# Nanobody swaps against a Phenylobacterium glutathione peroxidase

The target was glutathione peroxidase from an unclassified Phenylobacterium.

Target sequence (possibly a single domain of the protein): MSEETPPALPDRLSVDPNSPYYDADVLQRNVGVRFKGQDKTNVEEYCVSEGWVRLAVGNSKDRHGNALTMKLQGPVEPYYREG

Starting nanobody, numbered sequentially along the chain: QVQLVESGGGLVQAGGSLRLSCAASRRTDLLKYMAWFRQAPGKEREFVAKIRGSDGSTTYGDSVKGRFTISRDNAEYLVYLQMDSLKPEDTAVYYCAAEEYSLYPTDDPFRGYWGQGTQVTVSS

Predicted complex (target, then binder):
């Protein structure tokens, strides 16, 4: 329905609601991430200026029950996925 | 992490009404969806209703459309399912679920975000 221009994507964005980089207003607009030129799955956080993505690592968990993640360095391009 | 606790289940006569509640550990309007699912013995889990966090719009499963109403109280982190005109086939365990946002398409958006369930039994 709405055709308003979406906000500029932030330099860093996380899906973890406990992160200071969580932003529901942006996330509700269907964000995707290209990493090294390809759409990337399992992405939980990105940072364009530092050039990394944080990925969920399988089903592994730390001693607090949180999912384990890893950072991969490389070019990052967030974008709004088409509906 | 989102914790969800359902309440309000019980035994009710066919044609009756029941209201389920789901208490969330965080603001439900910051989640992509809050939803109700149900599962009868020996059957697959069935979608019942969902409410979008961002604008409160609702979607219903065909078997409950017109009889059930999902609603919410954002200030108290509550989501409700008002069930009217109940039938014996509505007998099931009802689960509250949450969908978080993602940065990629996923085939199981509600994974890991379920309450313990509350039993609803509709007698004829």
């Amino acid at each position: 329905m709405s055709e308003e221009t979406p906000p500029a994507l932030p330099d860093r964005l996380s899906v973890d609601p406990n992160s200071p980089y969580y932003d529901a207003d942006v996330l509700q607009r269907n964000v995707g991430v290209r990493f090294k030129g390809q759409d990337k799955t399992n992405v939980e956080e990105y940072c364009v200026s530092e050039g990394w993505v944080r990925l969920a690592v399988g089903n592994s968990k730390d001693r607090h029950g949180n999912a384990l993640t890893m950072k991969l360095q490389g070019p990052v391009e967030p974008y709004y996925r088409e509906g | 992490q989102v914790q969800l606790v359902e309440s309000g289940g019980g035994l009710v006569q066919a044609g009756g009404s029941l209201r389920l509640s789901c208490a969330a550990s965080r603001r439900t309007d910051l989640l992509k969806y809050m939803a109700w699912f149900r599962q009868a013995p020996g059957k697959e889990r069935e979608f019942v209703a969902k409410i979008r966090g961002s604008d409160g719009s609702t979607t219903y499963g065909d078997s409950v459309k017109g009889r059930f109403t999902i609603s919410r109280d954002n200030a108290e982190y509550l989501v409700y399912l008002q069930m009217d005109s109940l039938k014996p086939e509505d007998t099931a365990v009802y689960y509250c679920a949450a969908e978080e946002y993602s940065l990629y398409p996923t085939d199981d958006p509600f994974r890991g975000y379920w309450g313990q369930g509350t039993q609803v039994t509709v007698s004829s």

Nothing was measured in the lab, and all structures and changes in binding described here were computed predictions.

## CDR3 at the target's helix and valine patch

The first candidate carried the swap Y101N, and predicted affinity fell sharply against the starting design. In the binder's CDR3 loop, Y101 had rested against L27 and Q28, both in a helical stretch of the target. With asparagine there, the nanobody could not be placed reliably on the target. A tyrosine ring offers a broad face to a leucine and to the aliphatic part of a glutamine, and a short polar amide probably could not cover that surface. The starting design remained the current lead.

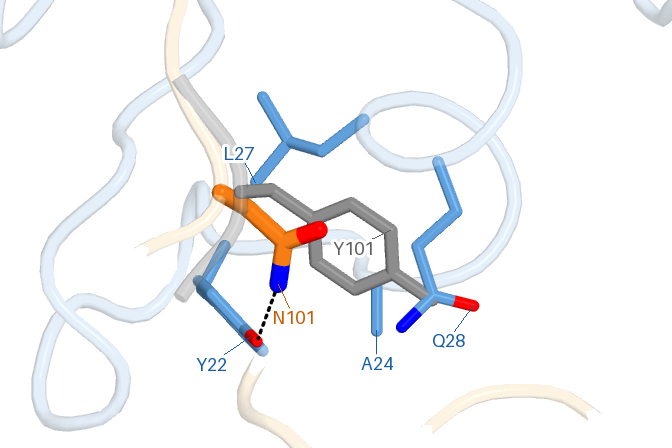
Y101N is shown with target residues Y22, A24, L27 and Q28, with the old side chain in gray, the new one in orange and the target's residues in blue. Each close-up shows one of several predicted models, with close polar atoms joined by dashes; the text follows the consensus of the predictions, so the two can differ.

L103H, two positions along, also sent predicted affinity steeply down. The binder's leucine had sat against a hydrophobic patch formed by the target's V15, V31, V33 and V43, and had touched target E44 as well. The histidine candidate had no dependable binding geometry. Valine side chains offer nothing to the polar nitrogens of an imidazole ring, so the likely cost was burying a polar, differently shaped group where a hydrocarbon had fitted.

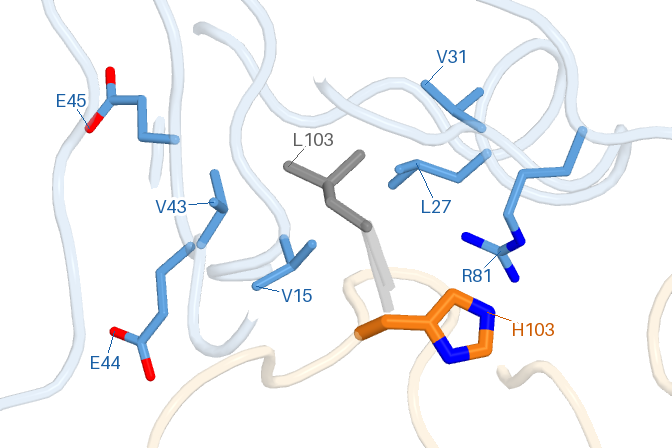
L103H is laid onto the earlier design's pose, among target residues including V15, V31, V43 and E44.

## CDR1 and CDR2 near the target's Y22 and Q28

With L30I, in CDR1, predicted affinity rose. The binder's L30 had made a backbone hydrogen bond to the target's Y22. Isoleucine kept that bond and also packed against the tyrosine. Further contacts appeared elsewhere: binder R26 met target N18, binder L31 met target P17, and binder Y101 reached target A24.

Leucine and isoleucine are the same size, but isoleucine branches closer to the backbone. That difference may have brought its bulk against Y22 and seated the surrounding loop more closely. The swap was carried forward, and this candidate became the current lead.

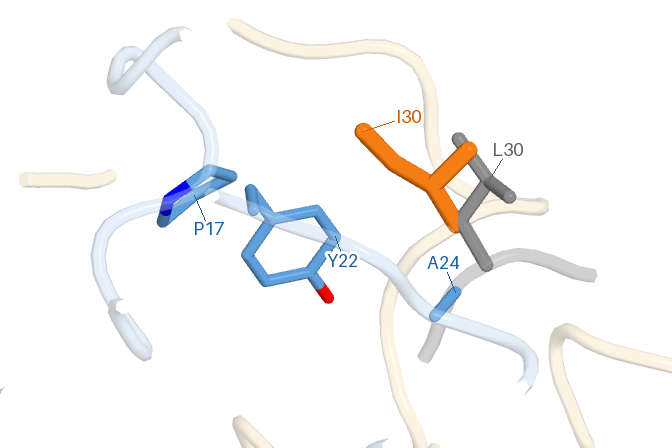
L30I is shown beside the target's P17, Y22 and A24.

The CDR2 swap S54G produced a large fall in predicted affinity. The binder's serine had only grazed the target's Q28, and glycine made no consistent contact with the target. So small a loss of contact did not explain the result. Glycine allows a backbone much more freedom, so one possibility was that serine had helped CDR2 hold its shape. The current lead kept S54.

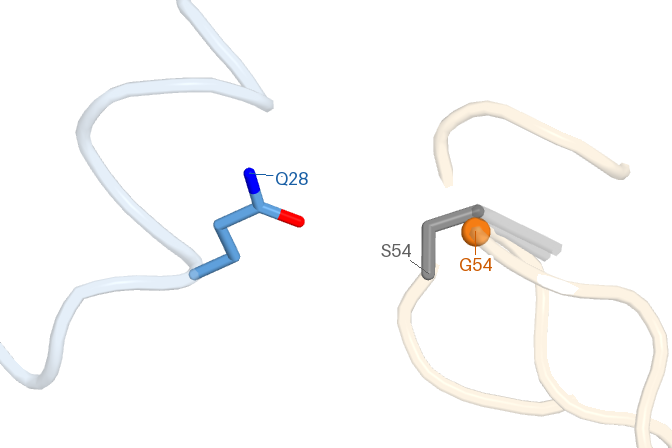
S54G is shown with the target's Q28.

## CDR3 across the helix, the valine patch and the T41 and R81 loops

Predicted affinity dropped far below that of the current lead with Y101L. In the lead, the binder's tyrosine lay against the target's A24, L27 and Q28, whereas the leucine candidate yielded no trustworthy model of the complex. Unlike the asparagine tried earlier, leucine is hydrophobic, so hydrophobicity alone appeared insufficient here. The helix seemed to call for something more particular to tyrosine, such as its flat ring or its reach.

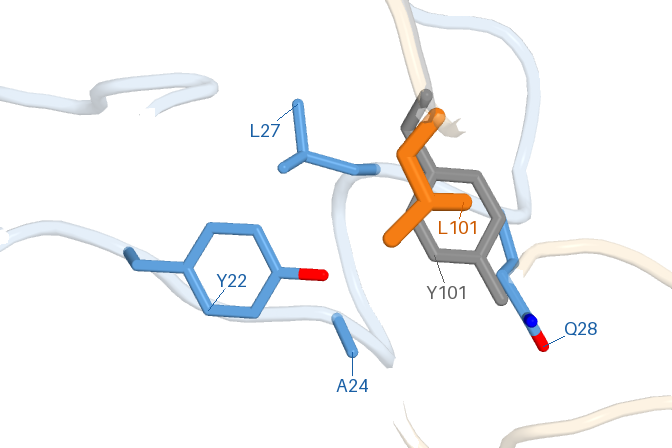
Y101L is shown next to the target's Y22, A24, L27 and Q28.

The next candidate, Y104W, lowered predicted affinity by a wide margin. The binder's Y104 had lain along T41, N42 and V43 in a target loop. Once it became tryptophan, the nanobody's position on the target was uncertain. Tryptophan preserves aromatic character, but it is bulkier and lacks the hydroxyl at the tip of tyrosine. Either difference could have spoiled the fit to this partly polar stretch.

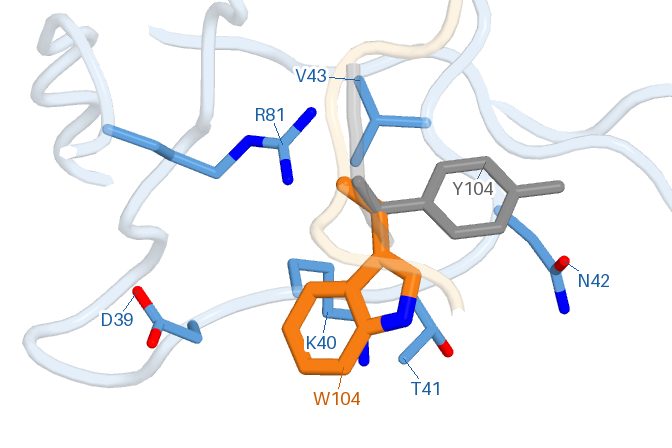
Y104W is shown with the target's D39 through V43 and R81.

When the binder's proline was swapped out in P105G, predicted affinity fell heavily. P105 had leaned against the target's R81, and no convincing bound arrangement emerged with glycine. The swap removed the ring that made this contact and replaced the most constrained backbone with the most flexible one. Both effects may have mattered, especially since the binder's L103 and Y104 came immediately before it in the loop.

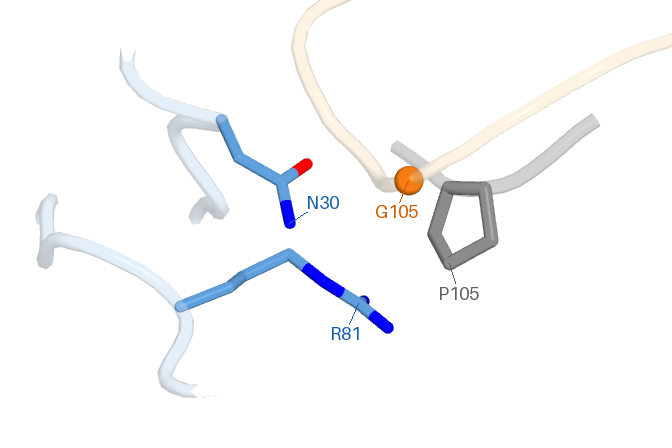
P105G is shown near the target's N30 and R81.

Y104F likewise brought a steep fall in predicted affinity. Tyrosine's contacts with the target's T41, N42 and V43 gave way to a complex that could not be modelled with confidence. Phenylalanine differs from tyrosine only by the hydroxyl, and the tryptophan candidate had lacked that group too. Together they suggested that the hydroxyl mattered, although no hydrogen bond to the target was identified for it and the contacts left its role unexplained.

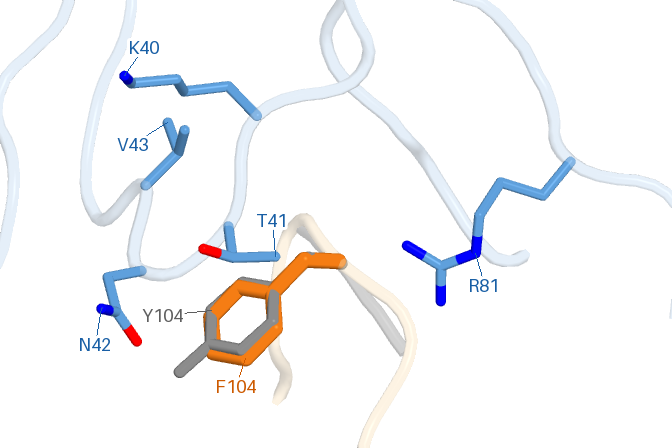
Y104F is shown alongside the target's K40, T41, N42, V43 and R81.

For L103R, predicted affinity was again far lower than for the current lead. The binder's leucine had nestled among the target's V15, V31, V33 and V43, and the arginine candidate found no reliable placement. The target's acidic E44 and E45 lay nearby, but any attraction to them evidently did not compensate. As with histidine, the probable difficulty was a polar side chain of another shape on the valine patch, here with a full charge that is costly to take out of water.

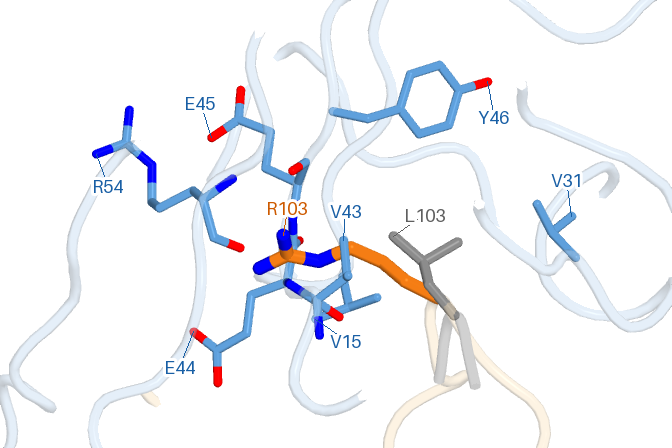
L103R is laid onto the earlier design's pose, with target residues including V15, V31, V43, E44 and E45.

A large drop in predicted affinity followed Y101S. The binder lost the ring that had covered the target's A24, L27 and Q28, and the prediction no longer settled on a clear binding mode. Serine has a hydroxyl, as tyrosine does, but holds it close to the backbone and offers very little packing surface. A hydroxyl without the ring was apparently no substitute.

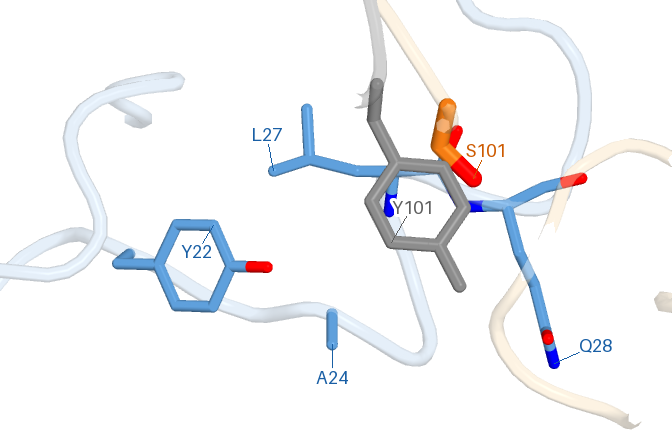
The target's Y22, A24, L27 and Q28 are drawn around Y101S.

Predicted affinity fell with P105Q, though less severely than with glycine at that position. The binder's new glutamine formed a hydrogen bond to the target's R81 in place of proline's packing contact. Meanwhile, the contacts that had appeared elsewhere with L30I were lost: binder R26 with target N18, binder L31 with target P17, and binder Y101 with target A24. Proline may therefore have helped set how the whole nanobody sat on the target, a role that a new local hydrogen bond did not replace.

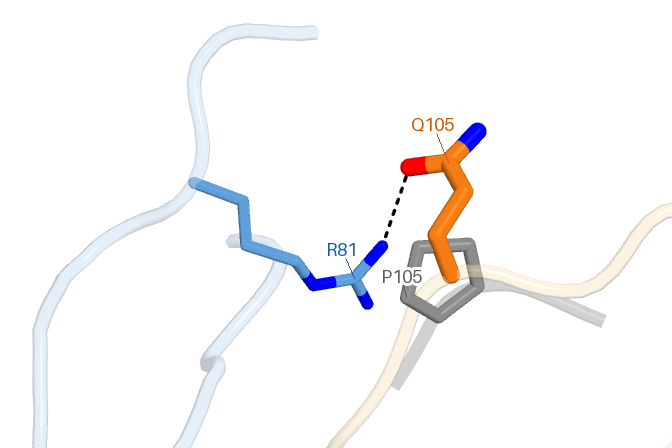
P105Q is shown with the target's R81.

The Y101R candidate saw predicted affinity plunge. Where the binder's tyrosine had contacted the target's A24, L27 and Q28, arginine left the complex poorly defined. Arginine has length and a flat end group, but it is flexible and charged, and none of those target residues offered an opposite charge. Taken with asparagine, leucine and serine, it pointed to a need for tyrosine's rigid aromatic shape, although none of these swaps separated the ring from its hydroxyl.

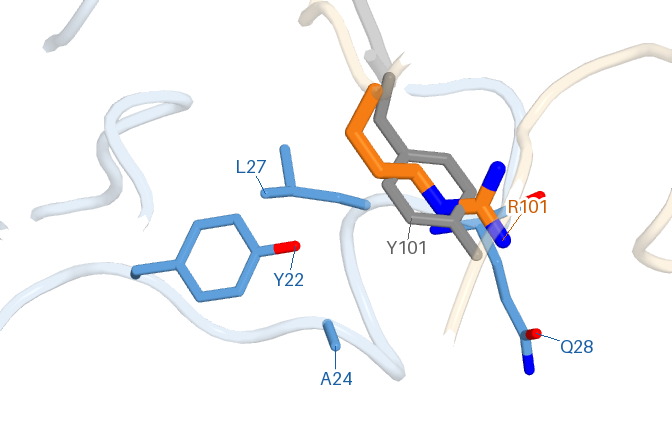
Y101R is shown with the target's Y22, A24, L27 and Q28.

## Aliphatic side chains at the target's Y22 and valine patch

Back in CDR1, I30S cut predicted affinity sharply. The binder's isoleucine had both packed against the target's Y22 and made a backbone hydrogen bond to it. With serine, the nanobody had no well-supported position. A backbone bond is in principle open to serine too, so the side chain was the likely difference. The order at this position, isoleucine ahead of leucine and serine far behind isoleucine, suggested a preference for hydrophobic bulk of a particular shape.

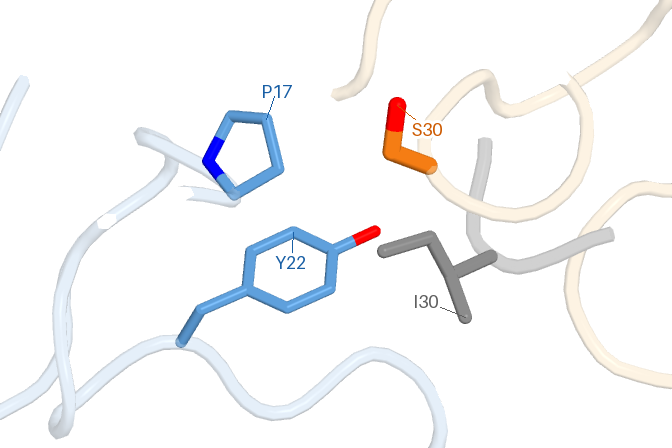
I30S is shown beside the target's P17 and Y22.

Methionine came next, in L103M, and predicted affinity fell a long way. It kept leucine's contacts with the target's V15, V31, V33 and V43 and extended to the target's L13, L27, E45 and Y46. However, binder P105 lost its contact with target R81. The longer, more flexible side chain may have shifted CDR3 as it fitted in, but the contacts did not fully account for so large a fall. Touching more of the target was no guarantee of a better prediction, and the current lead still carried only L30I.

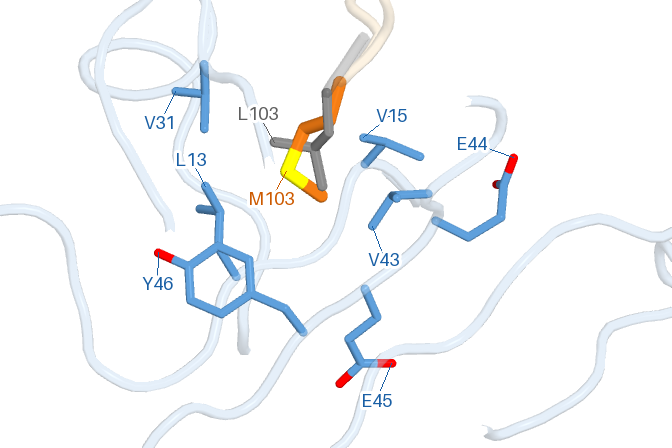
L103M is shown among the target's L13, V15, V31, V43, E44, E45 and Y46.

## CDR1 and CDR3 around the target's P17

R26W, in CDR1, raised predicted affinity. The binder's arginine had hydrogen-bonded to the backbone of target P17 and to target N18, and had also packed against N18. Tryptophan gave all of that up and lay against P17 instead. Elsewhere, binder Y101 lost touch with target A24.

Aromatic rings often pair well with the ring of proline, while exposed hydrogen bonds can be worth little because water competes for the same partners. That trade plausibly explained how predicted affinity rose despite the lost contacts. The candidate, with L30I and R26W, became the current lead.

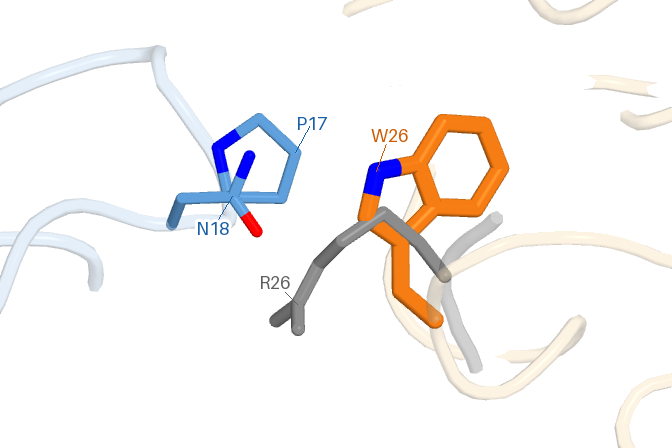
R26W is shown with the target's P17 and N18.

With Y113W, at the end of CDR3, predicted affinity went down. The binder's tyrosine had made only glancing contact with the target's P17 and K61. Tryptophan brushed the target's K61 and G65 and no longer reached P17. The larger ring seemed to find no surface to settle against, though such faint contacts gave little basis for explaining the fall. The swap was not kept.

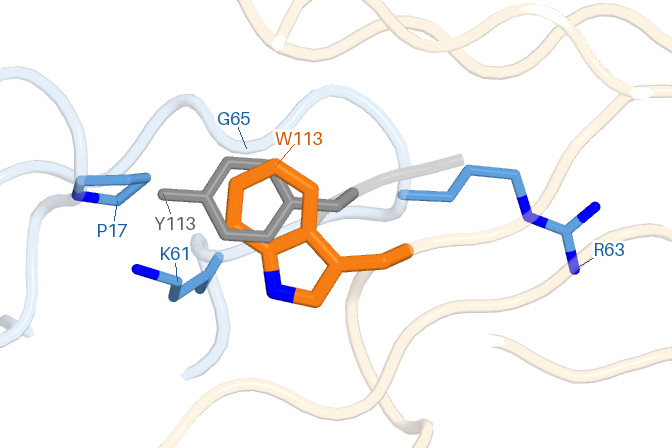
Y113W is shown near the target's P17, K61, R63 and G65.

## CDR3 around the target's E44

The swap R111V led to a fall in predicted affinity. The binder's R111 had formed a salt bridge with the target's E44, and valine made no lasting contact with the target. Other parts of CDR3 adjusted: binder L103 gained packing with target L13 and E45 and a backbone-to-backbone hydrogen bond with target G32, while binder Y104 lost target N42. Those gains apparently did not offset the losses, which suggested that a positive charge near E44 was valuable. The current lead retained R111.

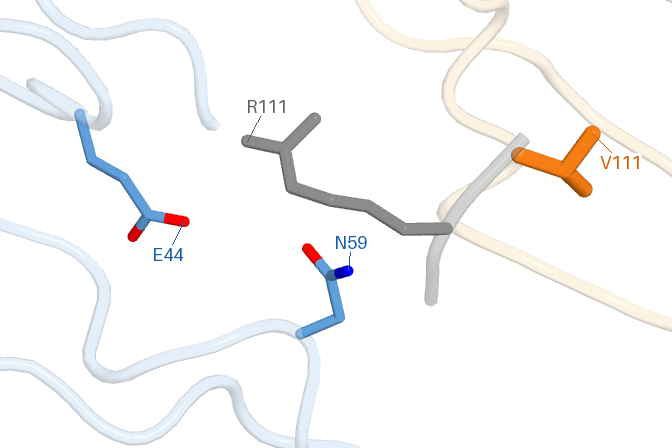
R111V is shown with the target's E44 and N59.

Predicted affinity rose sharply with the charge reversal E100K. The binder's E100 had placed a negative charge close to the target's equally negative E44. Lysine formed a salt bridge with E44 and also packed against the target's V15. Beyond the swapped position, binder Q3 gained a hydrogen bond to target N18, and binder Y113 came to rest against target P17.

The size of the gain probably reflected removing a repulsion and adding an attraction in a single swap, with lysine's hydrocarbon stem also suiting the neighboring valine. This candidate became the current lead.

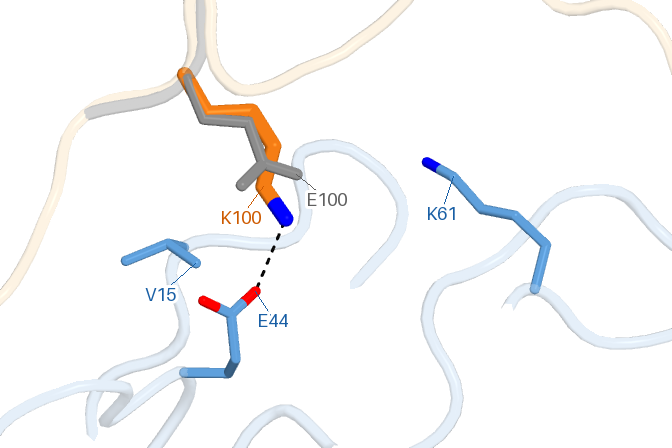
E100K is shown with the target's V15, E44 and K61.

## The whole interface

The best design overall combined R26W, L30I and E100K. Its predicted affinity was far above that of the starting nanobody, and its interface was modelled with confidence.

Final sequence: QVQLVESGGGLVQAGGSLRLSCAASWRTDILKYMAWFRQAPGKEREFVAKIRGSDGSTTYGDSVKGRFTISRDNAEYLVYLQMDSLKPEDTAVYYCAAEKYSLYPTDDPFRGYWGQGTQVTVSS

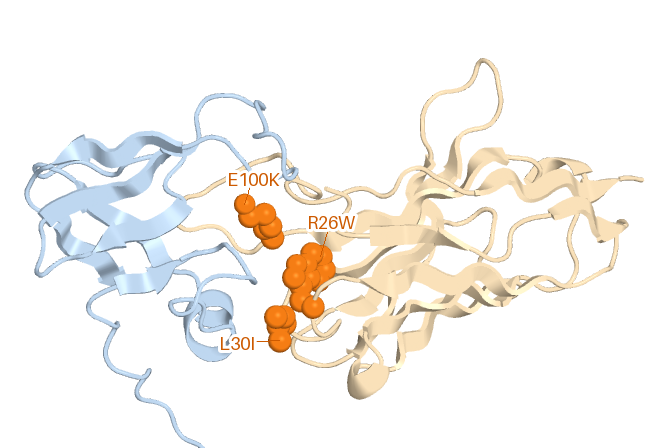
The whole final complex is shown with the target in pale blue, the binder in pale orange and the side chains changed by R26W, L30I and E100K as orange spheres.

The predictions favored a binder that kept its central CDR3 side chains intact. That meant tyrosine at 101 against the target's L27 and Q28, leucine at 103 on the valine patch, tyrosine with its hydroxyl at 104 along the target's T41 to V43, and proline at 105 beside the target's R81. On either side they favored long, positively charged residues, with binder K100 and R111 both paired with target E44.

Around the target's P17 and Y22, the predictions favored hydrophobic and aromatic packing. Binder I30 lay against Y22 and kept its backbone hydrogen bond, while binder W26, L31 and Y113 gathered around P17. The binder's framework also took part, through Q1 against target H64 and Q3 bonded to target N18, although neither position was varied.

The predictions disfavored a negative charge at binder position 100, loss of the positive charge at 111, a small polar residue at 30, and glycine at 54 or 105. They also went against every replacement tried at 101, 103 and 104, including ones as conservative as L103M and Y104F. What they rewarded on this target was an undisturbed CDR3 core, positive charge facing E44, and well-shaped nonpolar surfaces in CDR1.